The starting design is a nanobody modelled against a bacterial enzyme of folate synthesis, 2-amino-4-hydroxy-6-hydroxymethyldihydropteridine pyrophosphokinase. All structures and outcomes here are computed predictions, untested by experiment.

Target sequence: MLYSNPKLSIIRTKYFPTTFRDHGLAHRAIIGMGGNVGDVASRFERVICYLQRAGRLRVLQTAPLLKNPPFGFLDQPDFLNTVVLIETDLSPLELIRYLLWVEKRFGRKRTFKNAPRTLDLDIIFYDDLRMKTMRLEVPHPKFHERESVMIPLGYLKDGSR

Starting nanobody: EVQLLESGGGLVQPGGSLRLSCAASGFIFYAYSMSWVRQAPGKGPEWVSGIILAGDKTYYADSVKGRFTISRDNSKNTLYLQMNSLRAEDTAVYYCARVIFPGGTPDPIFLVRGQGTLVTVSS

The two are predicted to dock like this:
């Protein structure tokens, strides 16, 4: 039985979905990507290119993009959401700092709660780590309740072990 | 491709026990909430039990509470249902399902379902 929600749609682009070569870095993580400002699909493509060139992490797999309605502030554009599987030698805290830096490079400042967003990058999983600090909670809290995460995540293949 | 393969069904007397298994492949099993659903002959589907993540929270339909236990082994990509104190009304085809529990409620959205295993409870 395949889930169907008429408000949601799958969009396929050059790098969403795709698979890249494994480079054998120490850790694996699943990163959520979201945004609803400007040409989000093009921006996500540019983010993948940037991440692969910079080399602080390596993208291994991407899911297709999910188009979904905004929460809270209903006069905003629809969101695009996806997830990517990456490998990295960065620690969890180094990874969150790097992702914040990438958001800034591709984005605008957040001005209010649920404001339109240029690029959000969230750590959903980091290896099998369970951790909660002021700066980071993994697995991401309540990810399992959200269609915006769970639907794209179903397109990632378990390449573990 | 996503696969859910149920096993462990069979014929059992009232008051007996069975353990169902569901082997999962083709997706990141540990990231998903899972459920058991059953369909008795001539009836519609009935949600039975659900489990979030590594067993952080479990849910049961009132008709099975205290008798059935859902569990999972993420290292084996396997979902289980331990069924004790079986009754004739538990006779059904049992399906393993990949689900979302929106807002953490026991009201799942069904994403994927297996082909089922038959449980017959008869004296």
């Amino acid at each position: 039985m395949l889930y169907s929600n008429p408000k949601l749609s799958i969009i396929r682009t050059k790098y969403f979905p795709t698979t890249f070569r494994d480079h054998g870095l120490a850790h694996r993580a699943i990163i959520g990507m979201g945004g609803n400002v400007g040409d989000v699909a093009s921006r996500f493509e540019r983010v993948i290119c940037y991440l692969q060139r910079a080399g602080r992490l390596r993208v291994l797999q991407t899911a297709p993009l999910l188009k979904n309605p905004p929460f809270g502030f209903l006069d905003q554009p629809d969101f695009l959401n996806t997830v990517v599987l990456i490998e990295t030698d960065l620690s969890p805290l180094e990874l969150i700092r790097y992702l914040l830096w990438v958001e800034k490079r591709f984005g605008r400042k957040r001005t209010f709660k649920n404001a339109p967003r240029t690029l959000d990058l969230d750590i959903i999983f980091y290896d099998d780590l369970r951790m909660k600090t002021m700066r980071l909670e993994v697995p991401h809290p309540k990810f399992h309740e959200r269609e915006s995460v769970m639907i794209p995540l179903g397109y990632l293949k378990d390449g573990s072990r | 491709e996503v696969q859910l393969l149920e096993s462990g069904g069979g014929l059992v007397q009232p008051g007996g026990s069975l353990r169902l298994s569901c082997a999962a492949s083709g997706f990141i099993f540990y990231a998903y909430s899972m459920s058991w659903v059953r369909q008795a002959p001539g009836k519609g589907p009935e949600w039975v039990s659900g489990i979030i993540l590594a067993g952080d929270k479990t849910y049961y339909a009132d008709s099975v509470k205290g008798r059935f236990t859902i569990s999972r082994d993420n290292s084996k990509n396997t979902l289980y249902l331990q069924m004790n104190s079986l009754r004739a009304e538990d006779t059904a085809v049992y399906y393993c399902a990949r689900v979302i529990f929106p807002g953490g409620t026991p009201d799942p959205i069904f994403l994927v379902r297996g082909q089922g295993t038959l449980v017959t409870v008869s004296s």

Residues are numbered sequentially along each chain, not by an antibody scheme, and belong to the nanobody unless marked as the target's.

All three binding loops meet the target. In CDR1, Tyr30 and Ala31 rest on target Phe125, while Tyr32 lies against a target helix, hydrogen bonding to its backbone at Met150 and Gly154. In CDR2, Ile52 and Leu53 touch target His144 and Phe143, and Asp56 forms a salt bridge with target Arg130. In CDR3, Ile100 covers target Glu145, Glu147 and Met150, while Ile109 and Leu111 meet target Tyr3. This design is the first lead.

## Trial 1: positions 31 and 32

Ala31→Ser with Tyr32→Arg, both in CDR1, is disfavored by the calculation. The variant cannot be placed reliably, so its contacts are unknown. Both new side chains are more polar, which may suit target Phe125, Met150 and Leu153 poorly.

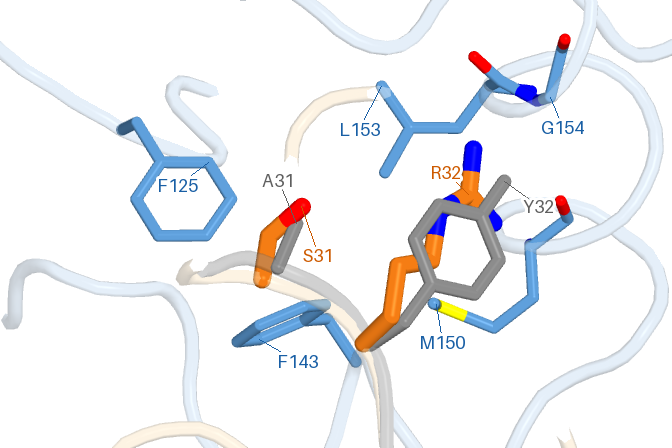
Ala31→Ser and Tyr32→Arg are overlaid on the earlier pose near target Phe125, Met150 and Leu153, with old side chains gray, new ones orange and target residues blue. Each close-up shows one of several predicted models, with close polar atoms joined by dashes; the text follows the consensus of the predictions, so the two can differ.

## Trial 2: positions 27, 56 and 111

Phe27→Tyr, Asp56→Glu and Leu111→Phe change each loop once, and the calculation disfavors the set. No dependable pose emerges. Even conservative changes alter geometry: glutamate lengthens the side chain that paired with target Arg130, and phenylalanine enlarges the one beside target Tyr3.

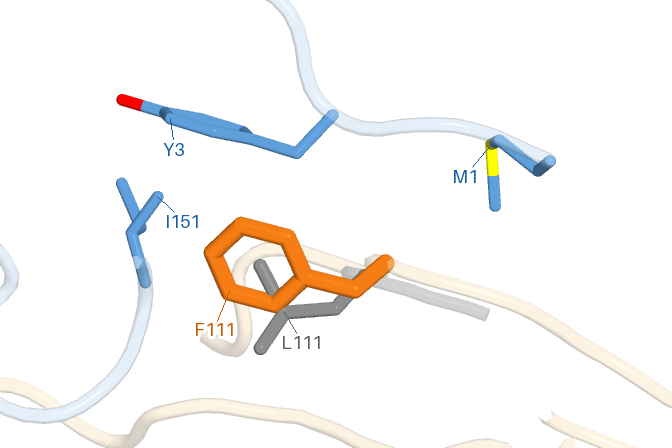
Leu111→Phe is overlaid on the earlier pose near target Met1, Tyr3 and Ile151.

## Trial 3: positions 32 and 111

Tyr32→Ser and Leu111→Ala are disfavored together. Both shorten side chains that touched the target, at its Met150 helix and its Tyr3 respectively. Lost packing is a possible cause, but the pose is too uncertain to confirm it.

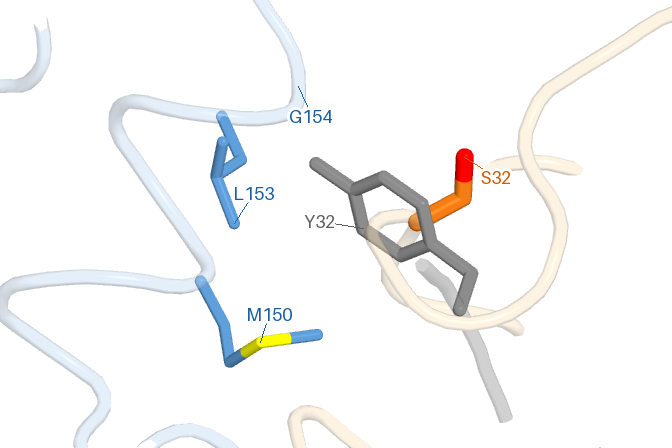
Tyr32→Ser is shown beside target Met150, Leu153 and Gly154.

## Trial 4: position 53

Leu53→Tyr, in CDR2, is strongly favored and gives the new current lead. Leucine packed only against target Phe143, whereas tyrosine also reaches target Phe125, Pro139 and His144. A broad, flat ring probably fits this cluster of rings better than a branched chain does.

Elsewhere, Ile109 gains contact with target Glu147, and Asp56 loses its salt bridge to target Arg130. Because the change comes alone, the improvement can be assigned to it.

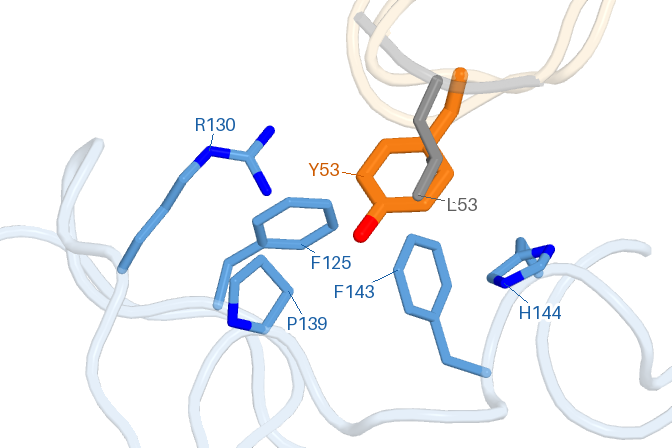
Leu53→Tyr is shown among target Phe125, Pro139, Phe143 and His144.

## Trial 5: positions 27, 54 and 98

With Phe27→Tyr, Ala54→Val and Arg98→Lys, the design is strongly disfavored. Val54 in CDR2 packs against target Arg130, which alanine only grazed, but Tyr53 loses target Phe125. Lys98 in CDR3 gives up arginine's light touch on target Gly154. The added packing may come at the neighboring ring's expense, though no change is isolated.

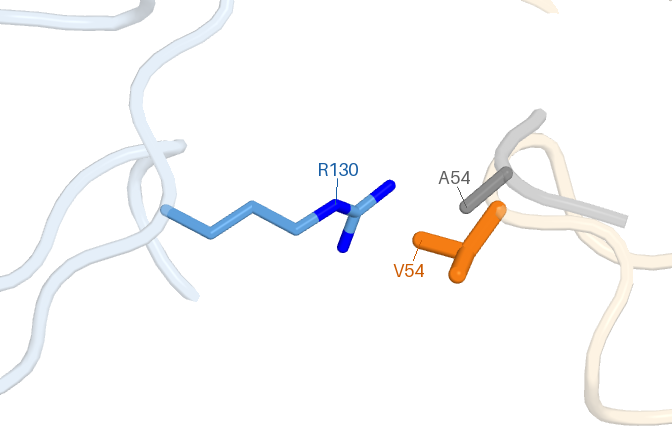
Ala54→Val is shown next to target Arg130.

## Trial 6: positions 27, 32 and 102

Phe27→Tyr, Tyr32→Arg and Pro102→Gln yield a variant that the calculation strongly disfavors. It has no reliable placement. Phe27 and CDR3's Pro102 made only glancing contacts, so one suspect is the charge introduced where Tyr32 met target Met150 and Leu153.

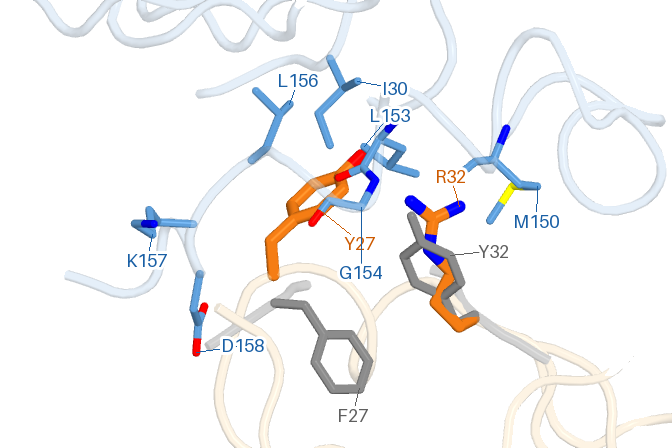
Tyr32→Arg and Phe27→Tyr are overlaid on the earlier pose near target Met150, Leu153, Leu156 and Asp158.

## Trial 7: positions 26 and 53

The pairing of Gly26→Tyr with Tyr53→Gln is strongly disfavored. The pose is unresolved, but flexible, polar glutamine plausibly cannot replace a ring against target Phe125 and Phe143. Replacing glycine, which skimmed target Leu156 and Lys157, could also strain CDR1.

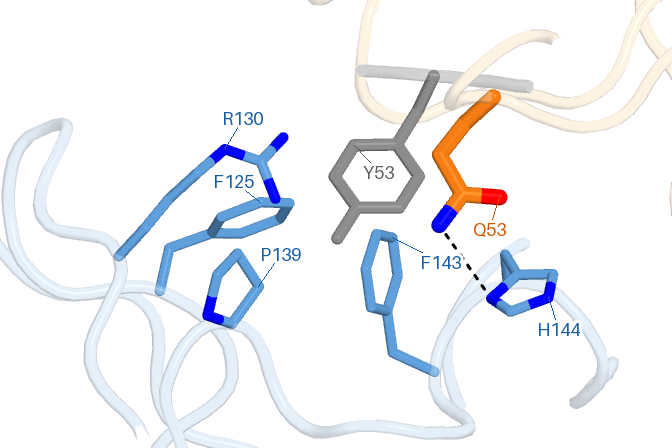
Tyr53→Gln is shown with target Phe125, Pro139, Phe143 and His144.

## Trial 8: positions 98, 102 and 103

Arg98→Lys, Pro102→Ala and Gly103→Gln all alter CDR3, and the result is strongly disfavored. The original residues only brushed target Gly154 or Glu145, and the variant has no trustworthy pose, so contacts explain little. Rigid proline and flexible glycine may help set the loop's shape.

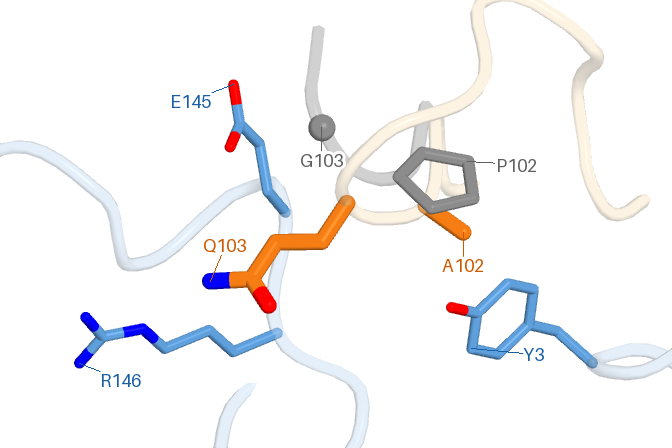
Pro102→Ala and Gly103→Gln are shown near target Tyr3, Glu145 and Arg146.

## Trial 9: positions 32, 53 and 102

Tyr32→Ser, Tyr53→Trp and Pro102→Asp come out about level with the current lead, which stays. Trp53 keeps tyrosine's partners and adds target Arg130. Ser32 loses the hydrogen bonds to the target helix, but Arg98 now bonds to the backbone of target Met150, and Phe27 settles against target Gly154. Asp102, like proline, hardly meets target Glu145. Gains may offset losses here, and Tyr32 appears replaceable.

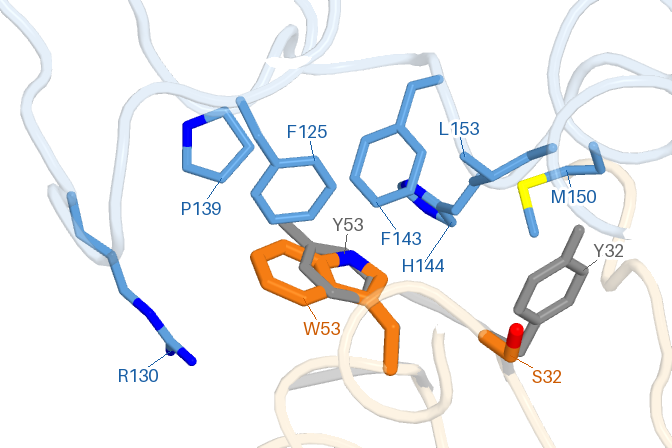
Tyr53→Trp and Tyr32→Ser are shown with target Phe125, Arg130, Phe143 and Met150.

## Trial 10: positions 103 and 111

Gly103→Leu and Leu111→Glu, both in CDR3, are strongly disfavored by the calculation. With no credible pose, the reasons are tentative. Leucine may restrict the loop near target Glu145, while glutamate replaces a hydrophobic side chain near the target's N-terminus with a charge.

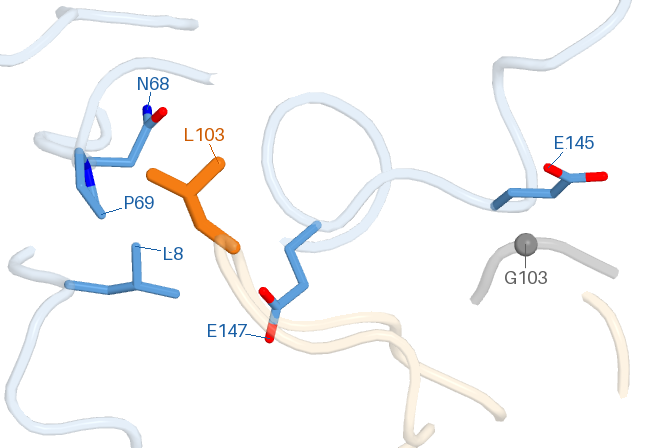
Gly103→Leu is overlaid on the earlier pose near target Leu8, Glu145 and Glu147.

## Trial 11: positions 30, 31 and 53

Combining Tyr30→Arg, Ala31→Val and Tyr53→Trp is disfavored. Arg30 leaves target Phe125 for a salt bridge with target Asp128 and a hydrogen bond to the backbone of target Arg161. Val31 keeps target Phe125 and adds target Phe143 and Leu153, while Trp53 gains target Arg130 but loses target Phe125. The new contacts may not make up for two rings leaving that phenylalanine.

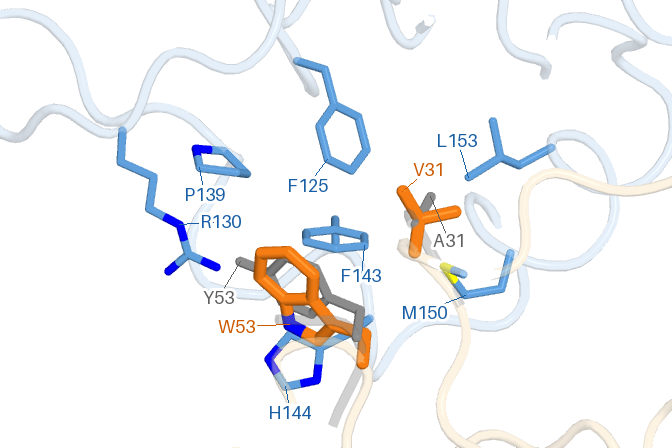
Tyr53→Trp and Ala31→Val are shown with target Phe125, Arg130, Phe143 and Leu153.

## Trial 12: positions 26 and 53

Gly26→Val accompanies Tyr53→His, and the calculation disfavors the pair. Val26 gains a backbone-to-backbone hydrogen bond with target Asp158. His53 holds target Phe143 and His144 but loses target Phe125 and Pro139, suggesting that its ring is too small to span the patch.

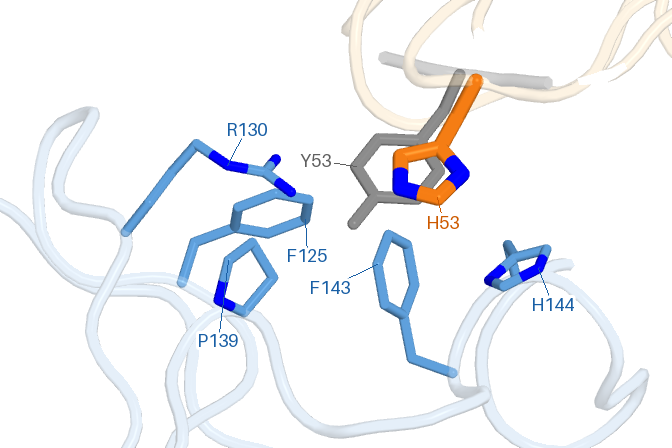
Tyr53→His is shown with target Phe125, Pro139, Phe143 and His144.

## Trial 13: positions 28, 52 and 53

Ile28→Tyr, Ile52→His and Tyr53→Val are strongly disfavored as a group. The isoleucines packed against target Leu156 from CDR1 and target His144 from CDR2, and their replacements cannot be located with confidence. Valine is probably too short to cover Tyr53's patch, although any of the changes could contribute.

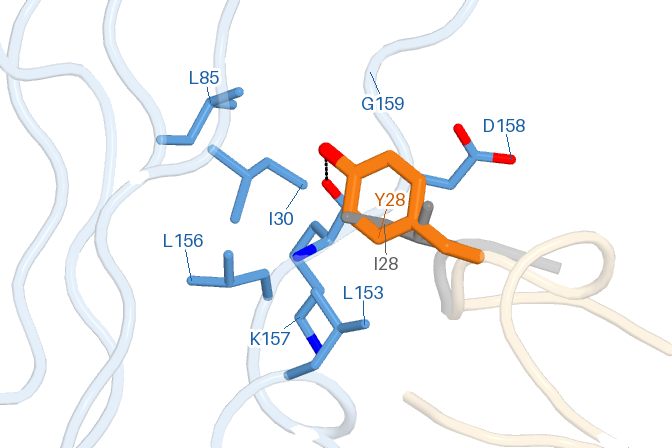
Ile28→Tyr is shown near target Ile30, Leu153, Leu156 and Asp158.

## Trial 14: positions 32 and 54

Tyr32→Ile with Ala54→Asp is favored, and both join Tyr53 in the current lead. Asp54 turns a faint contact with target Arg130 into a salt bridge. Ile32 gives up tyrosine's hydrogen bonds and its packing on target Met150, but keeps target Leu153, which Ala31 now also touches. Arg98 gains a hydrogen bond to the backbone of target Gly154. Charge pairing and compact hydrophobic packing may both help.

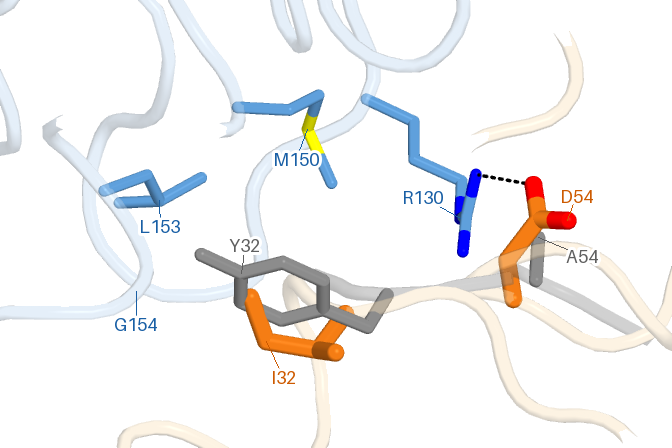
Tyr32→Ile and Ala54→Asp are shown with target Arg130, Met150, Leu153 and Gly154.

## Trial 15: positions 31 and 33

Ala31→Tyr and Ser33→Ala, in CDR1, leave the design strongly disfavored. Tyr31 retains target Phe125 and Leu153 and adds target Ile30, while Ile100 gains target Ile151. Ala33 loses only a marginal contact with target His144. These contacts do not explain so large a drop, though position 31 may have little room for a ring.

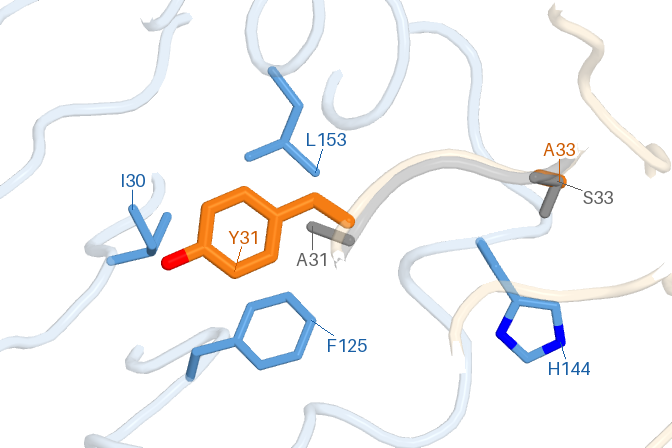
Ala31→Tyr and Ser33→Ala are shown with target Ile30, Phe125, His144 and Leu153.

## Trial 16: positions 30, 109 and 111

Tyr30→Arg, Ile109→Lys and Leu111→Trp are favored by the calculation, and all enter the current lead. Arg30 trades target Phe125 for a salt bridge with target Asp128. Where Ile109 met target Glu147, Lys109 lies against target Tyr3 and hydrogen bonds to the backbone of target Leu8. Trp111 finds no lasting partner, though leucine had little contact left to lose.

The pose also shifts, bringing Ile100 onto target Ile151 and Phe101 onto target Glu145 and Arg146. This reseating of CDR3 may account for the gain.

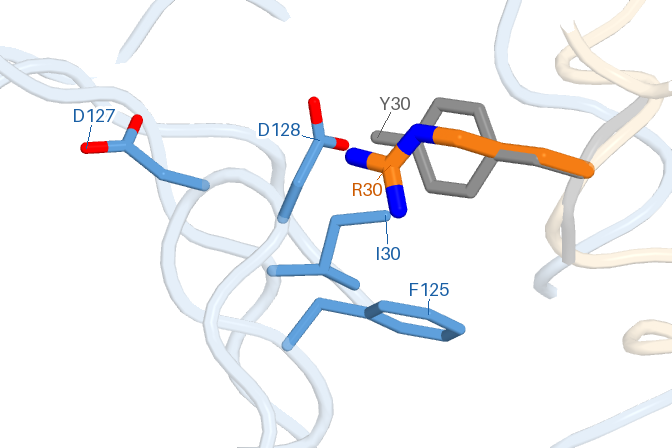
Tyr30→Arg is shown near target Phe125, Asp127 and Asp128.

## Trial 17: positions 30, 110 and 111

Phe110→Trp comes with the reversions Arg30→Tyr and Trp111→Leu, and the calculation favors this variant, making it the current lead. In CDR3, Trp110 keeps phenylalanine's contact with target Ile151, extends to target Ile10 and hydrogen bonds to target Ser4. Its larger ring carries an NH donor, which seems suited to this partly polar site. Tyr30 returns to target Phe125 and may share the credit, while position 111 still lacks a steady contact.

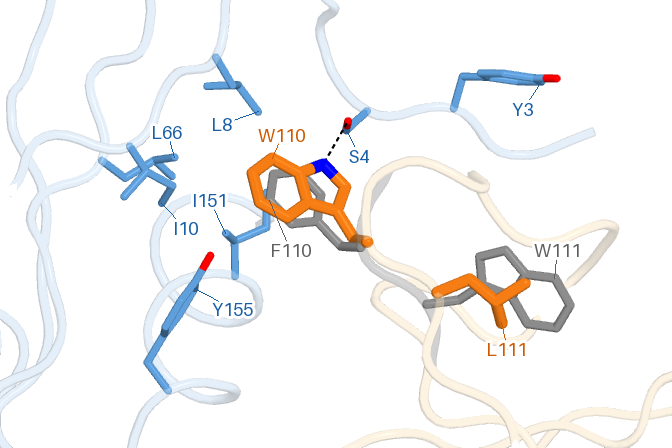
Phe110→Trp and Trp111→Leu are shown near target Tyr3, Ser4, Ile10 and Ile151.

## Trial 18: position 107

On its own, Asp107→Leu in CDR3 is disfavored. Aspartate packed against target Tyr3 and hydrogen bonded to both the backbone and side chain of target Ser4. Leucine's side chain cannot make those bonds and meets target Glu147 instead. The pose moves, and Phe101 loses target Glu145, Arg146 and Glu147, suggesting that Asp107 anchors the loop.

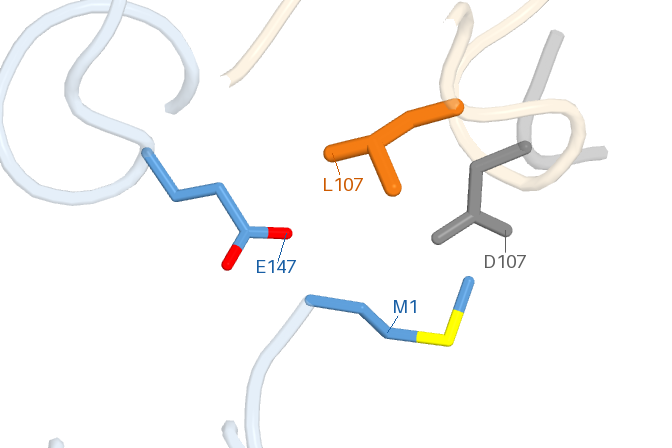
Asp107→Leu is shown near target Met1 and Glu147, with the old binder overlaid on the new pose.

## The resulting design

The best design overall comes from trial 17 and is strongly favored over the start. It carries Tyr32→Ile, Leu53→Tyr, Ala54→Asp, Ile109→Lys and Phe110→Trp, and its interface is predicted with confidence.

Final nanobody: EVQLLESGGGLVQPGGSLRLSCAASGFIFYAISMSWVRQAPGKGPEWVSGIIYDGDKTYYADSVKGRFTISRDNSKNTLYLQMNSLRAEDTAVYYCARVIFPGGTPDPKWLVRGQGTLVTVSS

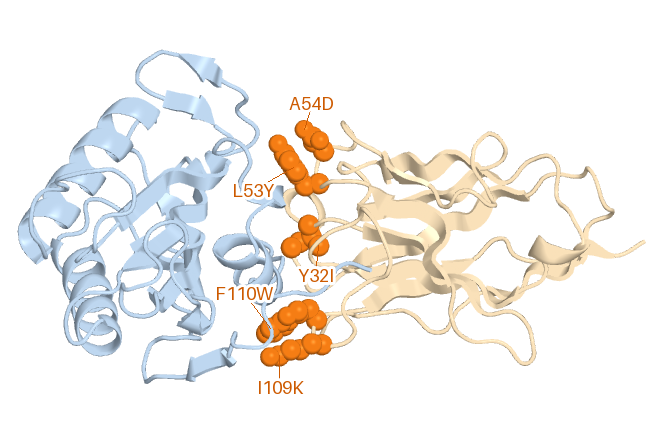
The final complex is shown with the target pale blue, the nanobody pale orange and the side chains that differ from the start as orange spheres.

## What this target wants

The predictions most clearly favor a large aromatic side chain at position 53, spanning target Phe125, Pro139, Phe143 and His144. Tyrosine is best supported, and tryptophan is tolerated in one combination. Around it, the favored designs place an acid at 54 against target Arg130, with alanine at 31 and isoleucine at 32 against target Leu153, though these preferences come from combined changes.

In CDR3, the predictions favor hydrophobic Ile100 and Phe101 along target residues 145 to 151, and hydrogen bonds from Asp107, Lys109 and Trp110 to the target's N-terminal segment. Of these, only Asp107 is tested alone.

They argue against leucine at 107 and against small or nonaromatic residues at 53. More tentatively, because other changes came with them, they also disfavor arginine at 32, enlarging Ala31, and replacing Phe27, Arg98 or Gly103.